A binder of the GON domain-containing protein faced a chemically mixed site: a surface made largely of loops, where glutamate carboxylates and exposed backbone lay beside hydrophobic side chains. Covering such a surface requires replacing the water around its polar groups while fitting closely against its nonpolar ones.

Target sequence: MKEILARCGYRCDLCPGYLGTIKSSEDRQRCSDGWFAYIGVRYLPEEIGCRGCLDEEEPADLNCPVRPCVKEKGVDNCAYCKDFACDKLKTRMNFFEDRLGDLTKVPKEDYHLFIEPYISKKRLLKIRSSIEQGTE

Starting 77-residue minibinder: SEAEELHREELRKYGGQARLYIKRAYRVVMPRGGTEEAAREVFEVWAERILMAGDYEAYRQFKEFERRLARVLRRSQ

Modelled complex:
């Protein structure tokens, strides 16, 4: 599947809740359970199946402060923002990083499904580094 | 049905985030059979999520709609 980078640096193409990655009701149940286990939020299987952050019609996270901000500023994602690592973005990145604990004890499959998609800090910093090198 | 009518007509009383939360939660109730039990389970999950987001005014409105929906669903059982 082609890479889909969300406005906050999440990877929709790796996300178990993205409609493009879901093939069955079992996939929805696994996502529901994994999000509860690793994020602490229960989503019902029937509601799982988001259209991705880049969809123009309906946002996946009704409480996301980043998506409307990025759209207003007219940049593709937070890596291109002059105010990079603002409170809105730090809250998202720090939320998942603060909850991760000891990653060496996480089974490989669980890491790829429920942790890796939401580690955006490294991705955004890599993009910013490329921009700085390309413009200088 | 009465529940669908309530959803449409009463939803006009709620604005902003409460309306969006109610709309999303209601979508799940009908596929789960449209019963009072299904509504209770679905709305409980959403209510907890709304509280975690700190949206206390939307929570209050969301719980008000849940109570009204439960009454309608009880009558249809």
């Amino acid at each position: 599947m082609k890479e889909i980078l969300a406005r906050c640096g999440y990877r929709c193409d790796l996300c178990p809740g993205y409609l493009g990655t879901i093939k069955s009701s079992e996939d929805r149940q696994r996502c529901s359970d994994g999000w509860f286990a690793y994020i602490g939020v229960r989503y019902l299987p029937e509601e799982i199946g988001c259209r991705g952050c880049l969809d123009e019609e309906e946002p996946a996270d009704l409480n996301c402060p980043v998506r409307p901000c990025v759209k207003e500023k007219g940049v593709d994602n937070c890596a291109y923002c002059k105010d990079f690592a603002c409170d809105k973005l730090k809250t998202r990145m720090n939320f998942f990083e603060d909850r991760l604990g000891d990653l060496t004890k996480v089974p490989k499959e669980d890491y790829h499904l429920f942790i890796e998609p939401y580690i955006s800090k490294k991705r955004l910093l890599k993009i910013r580094s490329s921009i700085e090198q390309g413009t200088e | 049905s009465e529940a669908e009518e309530l959803h449409r007509e009463e939803l006009r009383k709620y604005g902003g985030q409460a309306r969006l939360y109610i709309k999303r939660a209601y979508r799940v109730v009908m596929p789960r059979g449209g019963t009072e039990e299904a509504a209770r389970e679905v709305f409980e999950v959403w209510a907890e999520r709304i509280l975690m987001a700190g949206d206390y005014e939307a929570y209050r409105q969301f719980k008000e709609f849940e109570r009204r929906l439960a009454r309608v669903l009880r009558r249809s059982q």

All structures and binding changes described here were computed, not observed experimentally. Each trial edited the template, meaning the best binder up to that point, and was compared with it.

Trial 1 combined Tyr21→Arg in helix 2 with Val45→Ala and Arg49→Tyr in helix 3. Tyr21 had touched target Leu62 and Asn63, and Val45 target Arg42 and Leu44. Arg49 had lain along target Val41 to Tyr43 and formed a salt bridge with Glu47. Against the template, predicted binding was worse. No reliable pose emerged, and the loss could not be assigned to one edit.

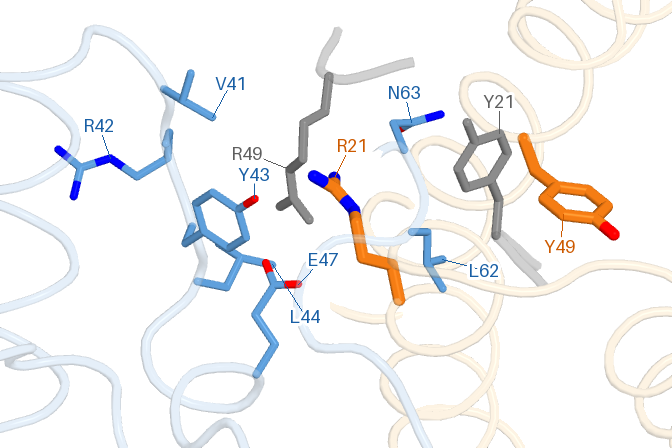
Arg49→Tyr and Tyr21→Arg are overlaid on the template pose near target Val41 to Leu44, Glu47, Leu62 and Asn63, with old side chains gray, new ones orange and target residues blue. Throughout, dashed lines are the polar contacts of just the one model drawn; a bond that most other predictions lack is treated as absent in the text.

Trial 2 made Arg32→His in helix 2, where the arginine had touched target Leu44 and paired with Glu46. With this edit, the modelled interaction was undermined. The pose was uncertain, but a shorter, mostly neutral histidine probably could not sustain the salt bridge.

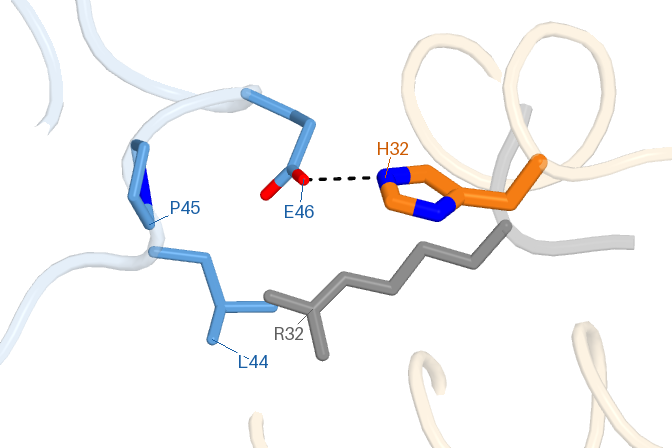
Arg32→His is shown with target Leu44, Pro45 and Glu46.

Trial 3 combined His7→Tyr (helix 1), Gln17→Thr (helix 2) and Val72→Ile (helix 4). Only Gln17 had made steady contact, a hydrogen bond to the backbone of target Leu62. The variant outperformed the template in predicted binding and replaced it. Thr17 merely grazed target Leu62 and Asn63, while binder Arg24 gained a salt bridge to target Glu47 and binder Arg32 left target Leu44. This trial alone could not apportion the gain.

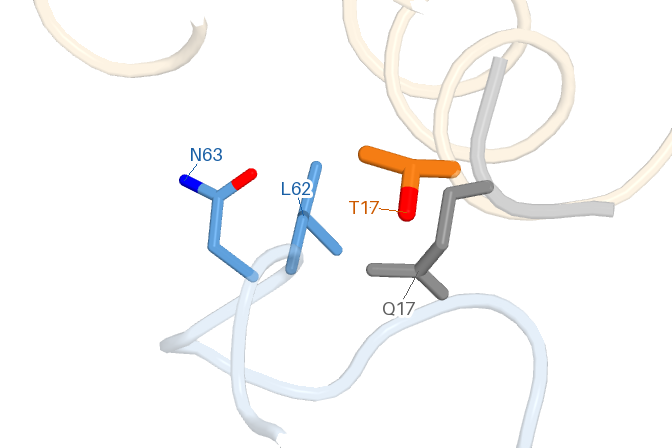
Gln17→Thr is shown near target Leu62 and Asn63, with the earlier binder overlaid on the new pose.

Trial 4 made the reversion Ile72→Val, at a position without steady target contact. Relative to the template, computed binding was worse. Valine made no lasting contact either, so isoleucine's extra methyl group may have helped packing within the binder.

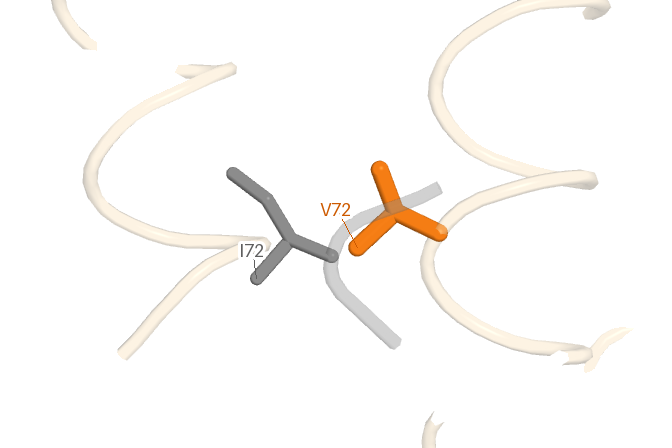
Ile72→Val is shown with no target residue close enough to draw.

Trial 5 made the reversion Tyr7→His, also at a position without steady contact. Owing to this edit, the predicted interaction was greatly weakened, and no dependable pose was found. Interface contacts did not explain the loss; tyrosine may have supported the binder's fold.

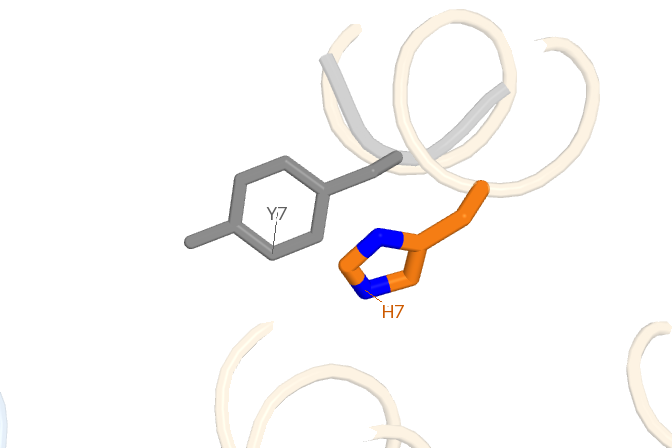
Tyr7→His is shown with no target residue in range.

Trial 6 combined Leu20→Lys, Arg24→His and Arg27→Leu in helix 2. Leu20 had rested against target Glu57 and Leu62. Arg24 had paired with target Glu47 and hydrogen-bonded to the backbone of Pro59 and Ala60, while Arg27 had paired with target Glu58. The variant's predicted binding fell far below the template's. Its placement was unresolved, although removing arginines from an acidic surface plausibly contributed.

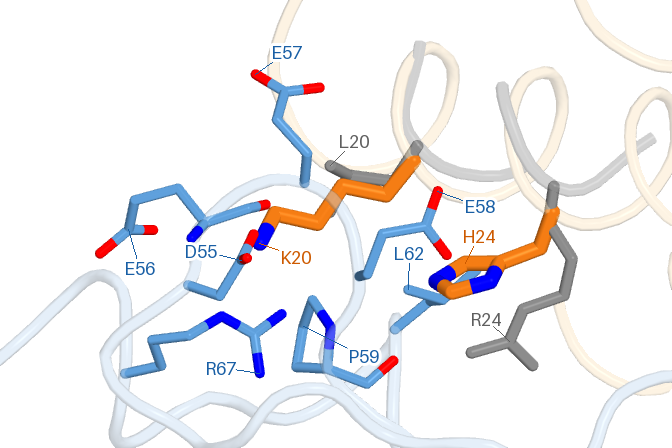
Arg24→His and Leu20→Lys are overlaid on the template pose near target Asp55 to Pro59, Leu62 and Arg67.

Trial 7 made Arg27→Tyr alone. Besides pairing with target Glu58, this arginine had hydrogen-bonded to the backbone of Glu47. Compared with the template, modelled binding was far worse. The new contacts were uncertain, but tyrosine, like leucine before it, lacked the positive charge that seemed to suit this position.

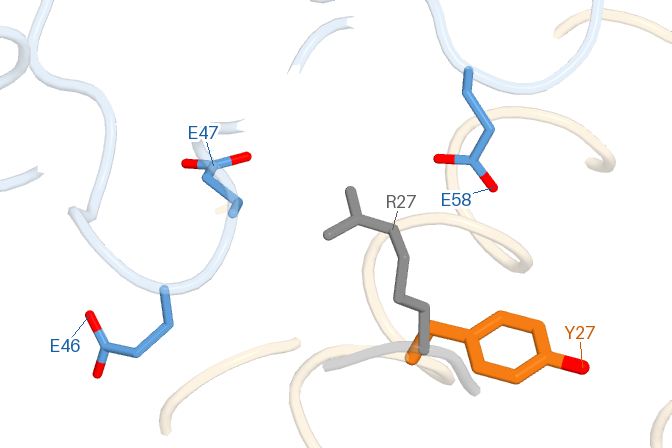
Arg27→Tyr is overlaid on the template pose near target Glu46, Glu47 and Glu58.

Trial 8 made Lys23→Arg in helix 2, where lysine had only brushed target Glu57 and Glu58. The edit severely undermined the predicted interaction and left no reliable pose. Charge was conserved, and such marginal contacts did not account for the loss.

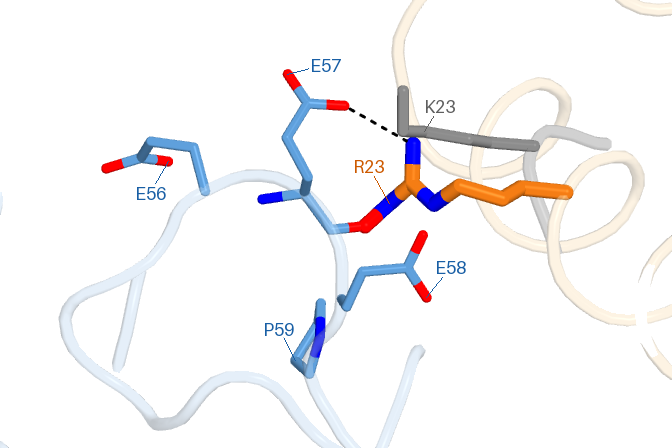
Lys23→Arg is shown with target Glu56 to Pro59.

Trial 9 made Arg19→Met in helix 2, replacing a salt-bridge partner of target Glu57. The variant was predicted to bind far more weakly than the template. It could not be placed with confidence; the likely cause of the loss was that methionine offered length without charge.

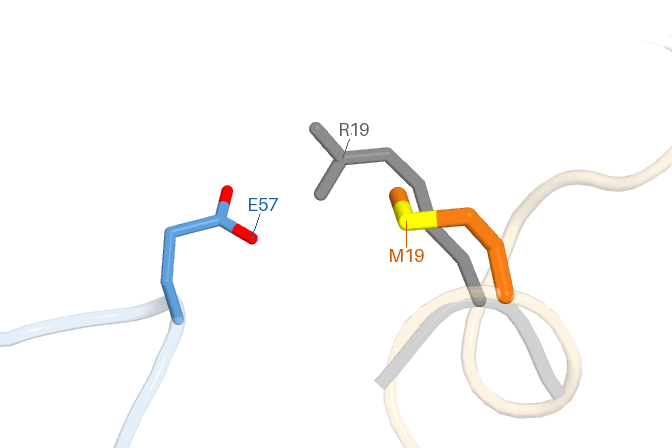
Arg19→Met is overlaid on the template pose near target Glu57.

Trial 10 combined Arg24→Met, Arg32→Ile and Arg49→Gln. Arg24 and Arg49 had both paired with target Glu47, and Arg32 with target Glu46. Against the template, computed binding was far worse, with no settled pose. Removing these charges probably left the neighboring glutamates uncompensated, although the individual costs were not separated.

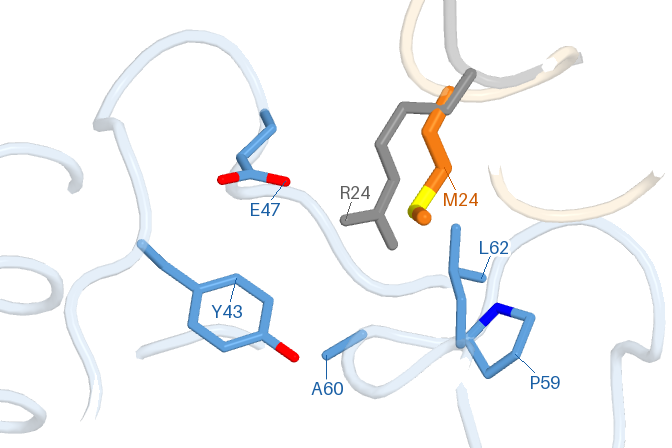
Arg24→Met is overlaid on the template pose near target Tyr43, Glu47, Pro59, Ala60 and Leu62.

Trial 11 combined Leu20→Gly, Lys23→Arg and Val45→Ile. Leu20 had contacted target Glu57 and Leu62, Lys23 had skirted target Glu57 and Glu58, and Val45 had met target Leu44. With these edits, the modelled interaction was greatly weakened and its geometry uncertain. Lys23→Arg had been damaging alone and might have sufficed, though glycine could also have cost packing and helix stability.

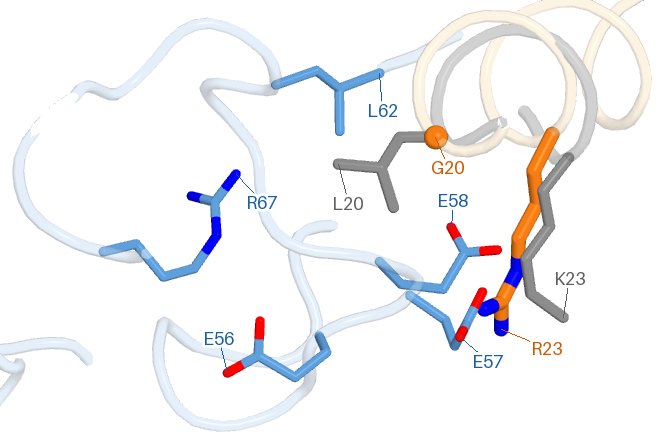
Lys23→Arg and Leu20→Gly are overlaid on the template pose near target Glu56 to Glu58, Leu62 and Arg67.

Trial 12 made Ala53→Glu in helix 3, where alanine had sat against target Asn63. In predicted binding, the variant underperformed the template by a wide margin. No trustworthy pose was obtained; glutamate may have crowded this contact or been repelled by the acidic target surface.

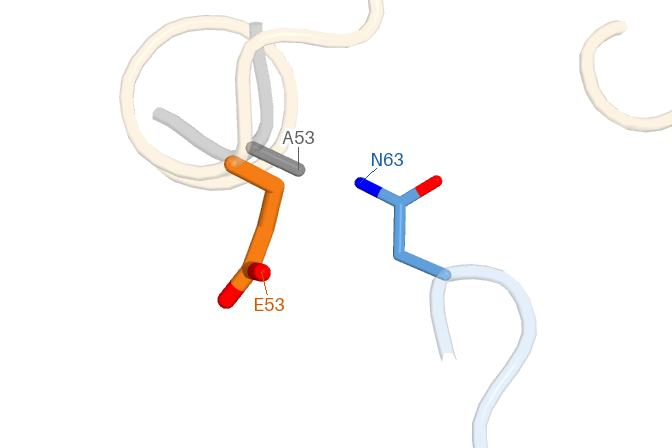
Ala53→Glu is shown with target Asn63.

Trial 13 made Pro31→Leu in helix 2, where proline had made no steady target contact. Relative to the template, predicted binding was better, and the edit was carried forward. Leu31 lightly touched target Glu46, yet binder Arg24 and Arg27 lost their salt bridges, and binder Val28 lost contact with target Glu47. The contacts therefore explained the gain poorly. Leucine may have favored a more regular helix by supplying the backbone NH that proline lacks.

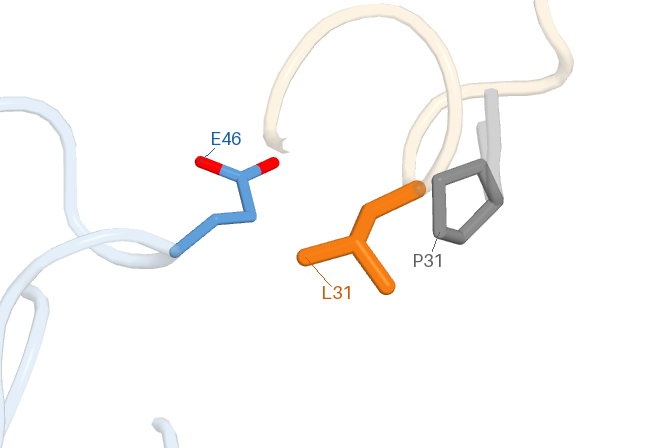
Pro31→Leu is shown near target Glu46, with the earlier binder overlaid on the new pose.

Trial 14 made Trp46→Leu in helix 3, where tryptophan had lain against target Glu47. Owing to this edit, the modelled interaction was strongly reinforced, and the variant became the template. Leu46 contacted both Leu44 and Glu47 of the target. Binder Arg24 regained its packing and salt bridge with target Glu47, and binder Leu20 reached target Glu58. The smaller side chain probably fitted target Leu44 better while leaving the arginine room to approach.

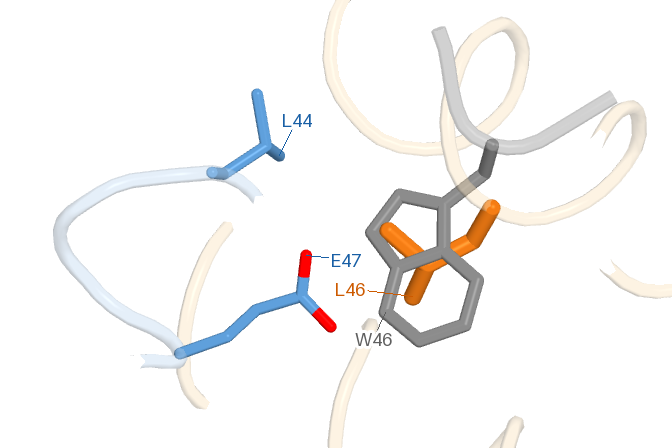
Trp46→Leu is shown with target Leu44 and Glu47.

Trial 15 made Arg24→Tyr. The arginine had linked target Glu47 to the backbone of Pro59 and Ala60 while resting on Leu62. The variant's computed binding fell far short of the template's. Tyr24 kept only the contact with target Leu62, and binder Tyr21, Arg27 and Arg32 also lost contacts. An aromatic ring apparently could not replace the charge and multiple hydrogen-bond donors of a guanidinium group.

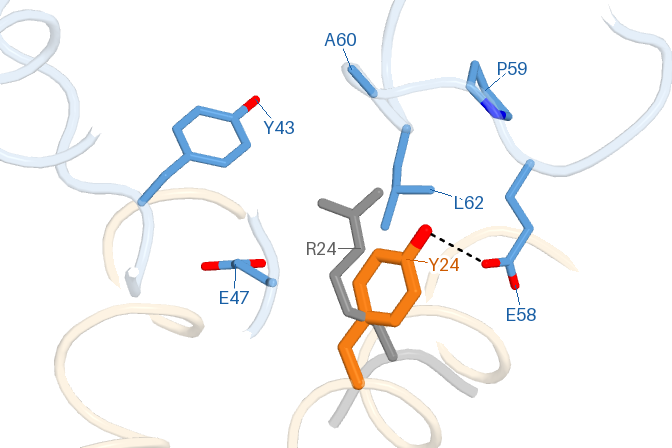
Arg24→Tyr is shown with target Tyr43, Glu47, Glu58 to Ala60 and Leu62.

Trial 16 made Arg49→Trp. The arginine had contacted target Val41 and Tyr43, hydrogen-bonded to the Arg42 backbone and paired with Glu47. Against the template, predicted binding was far worse. Trp49 retained all but the salt bridge and added a backbone hydrogen bond to target Asn63, although binder Tyr21 and Ala53 lost their packing against that residue. Lost charge, perhaps compounded by bulk, was the likely cause.

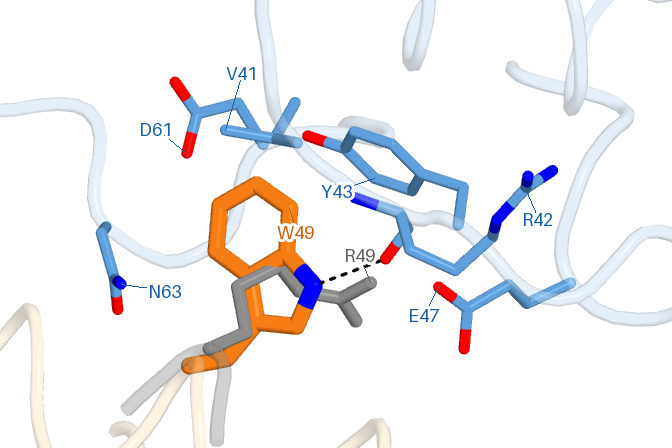
Arg49→Trp is shown with target Val41 to Tyr43, Glu47, Asp61 and Asn63.

The best design overall was the trial 14 variant, which carried His7→Tyr, Gln17→Thr, Pro31→Leu, Trp46→Leu and Val72→Ile. It ranked far above the start in predicted binding, with a confidently modelled interface.

Final sequence: SEAEELYREELRKYGGTARLYIKRAYRVVMLRGGTEEAAREVFEVLAERILMAGDYEAYRQFKEFERRLARILRRSQ

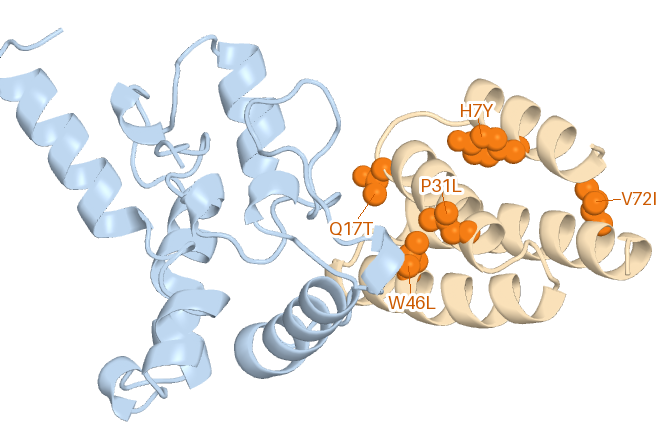
The final complex is shown with the target pale blue, the binder pale orange and side chains that differ from the start as orange spheres.

The predictions favored an interface carried by binder helices 2 and 3, with arginines facing the target's glutamates. Binder Arg24 and Arg49 each joined target Glu47 to loop backbone, and binder Arg32 paired with target Glu46. Arginine was also preferred at binder positions 19 and 27, although neither formed a salt bridge in the final model.

Around these charges, the favored design covered the target's leucines with hydrophobic side chains: binder Leu20 and Tyr21 on target Leu62, and binder Val42, Val45 and Leu46 on target Leu44. Elsewhere in the binder, the predictions preferred Lys23, Leu31, a small Ala53 and, outside the interface, Tyr7 and Ile72. They disfavored neutral replacements for the interface arginines, glutamate at position 53, proline at 31 and the bulk of tryptophan at 46.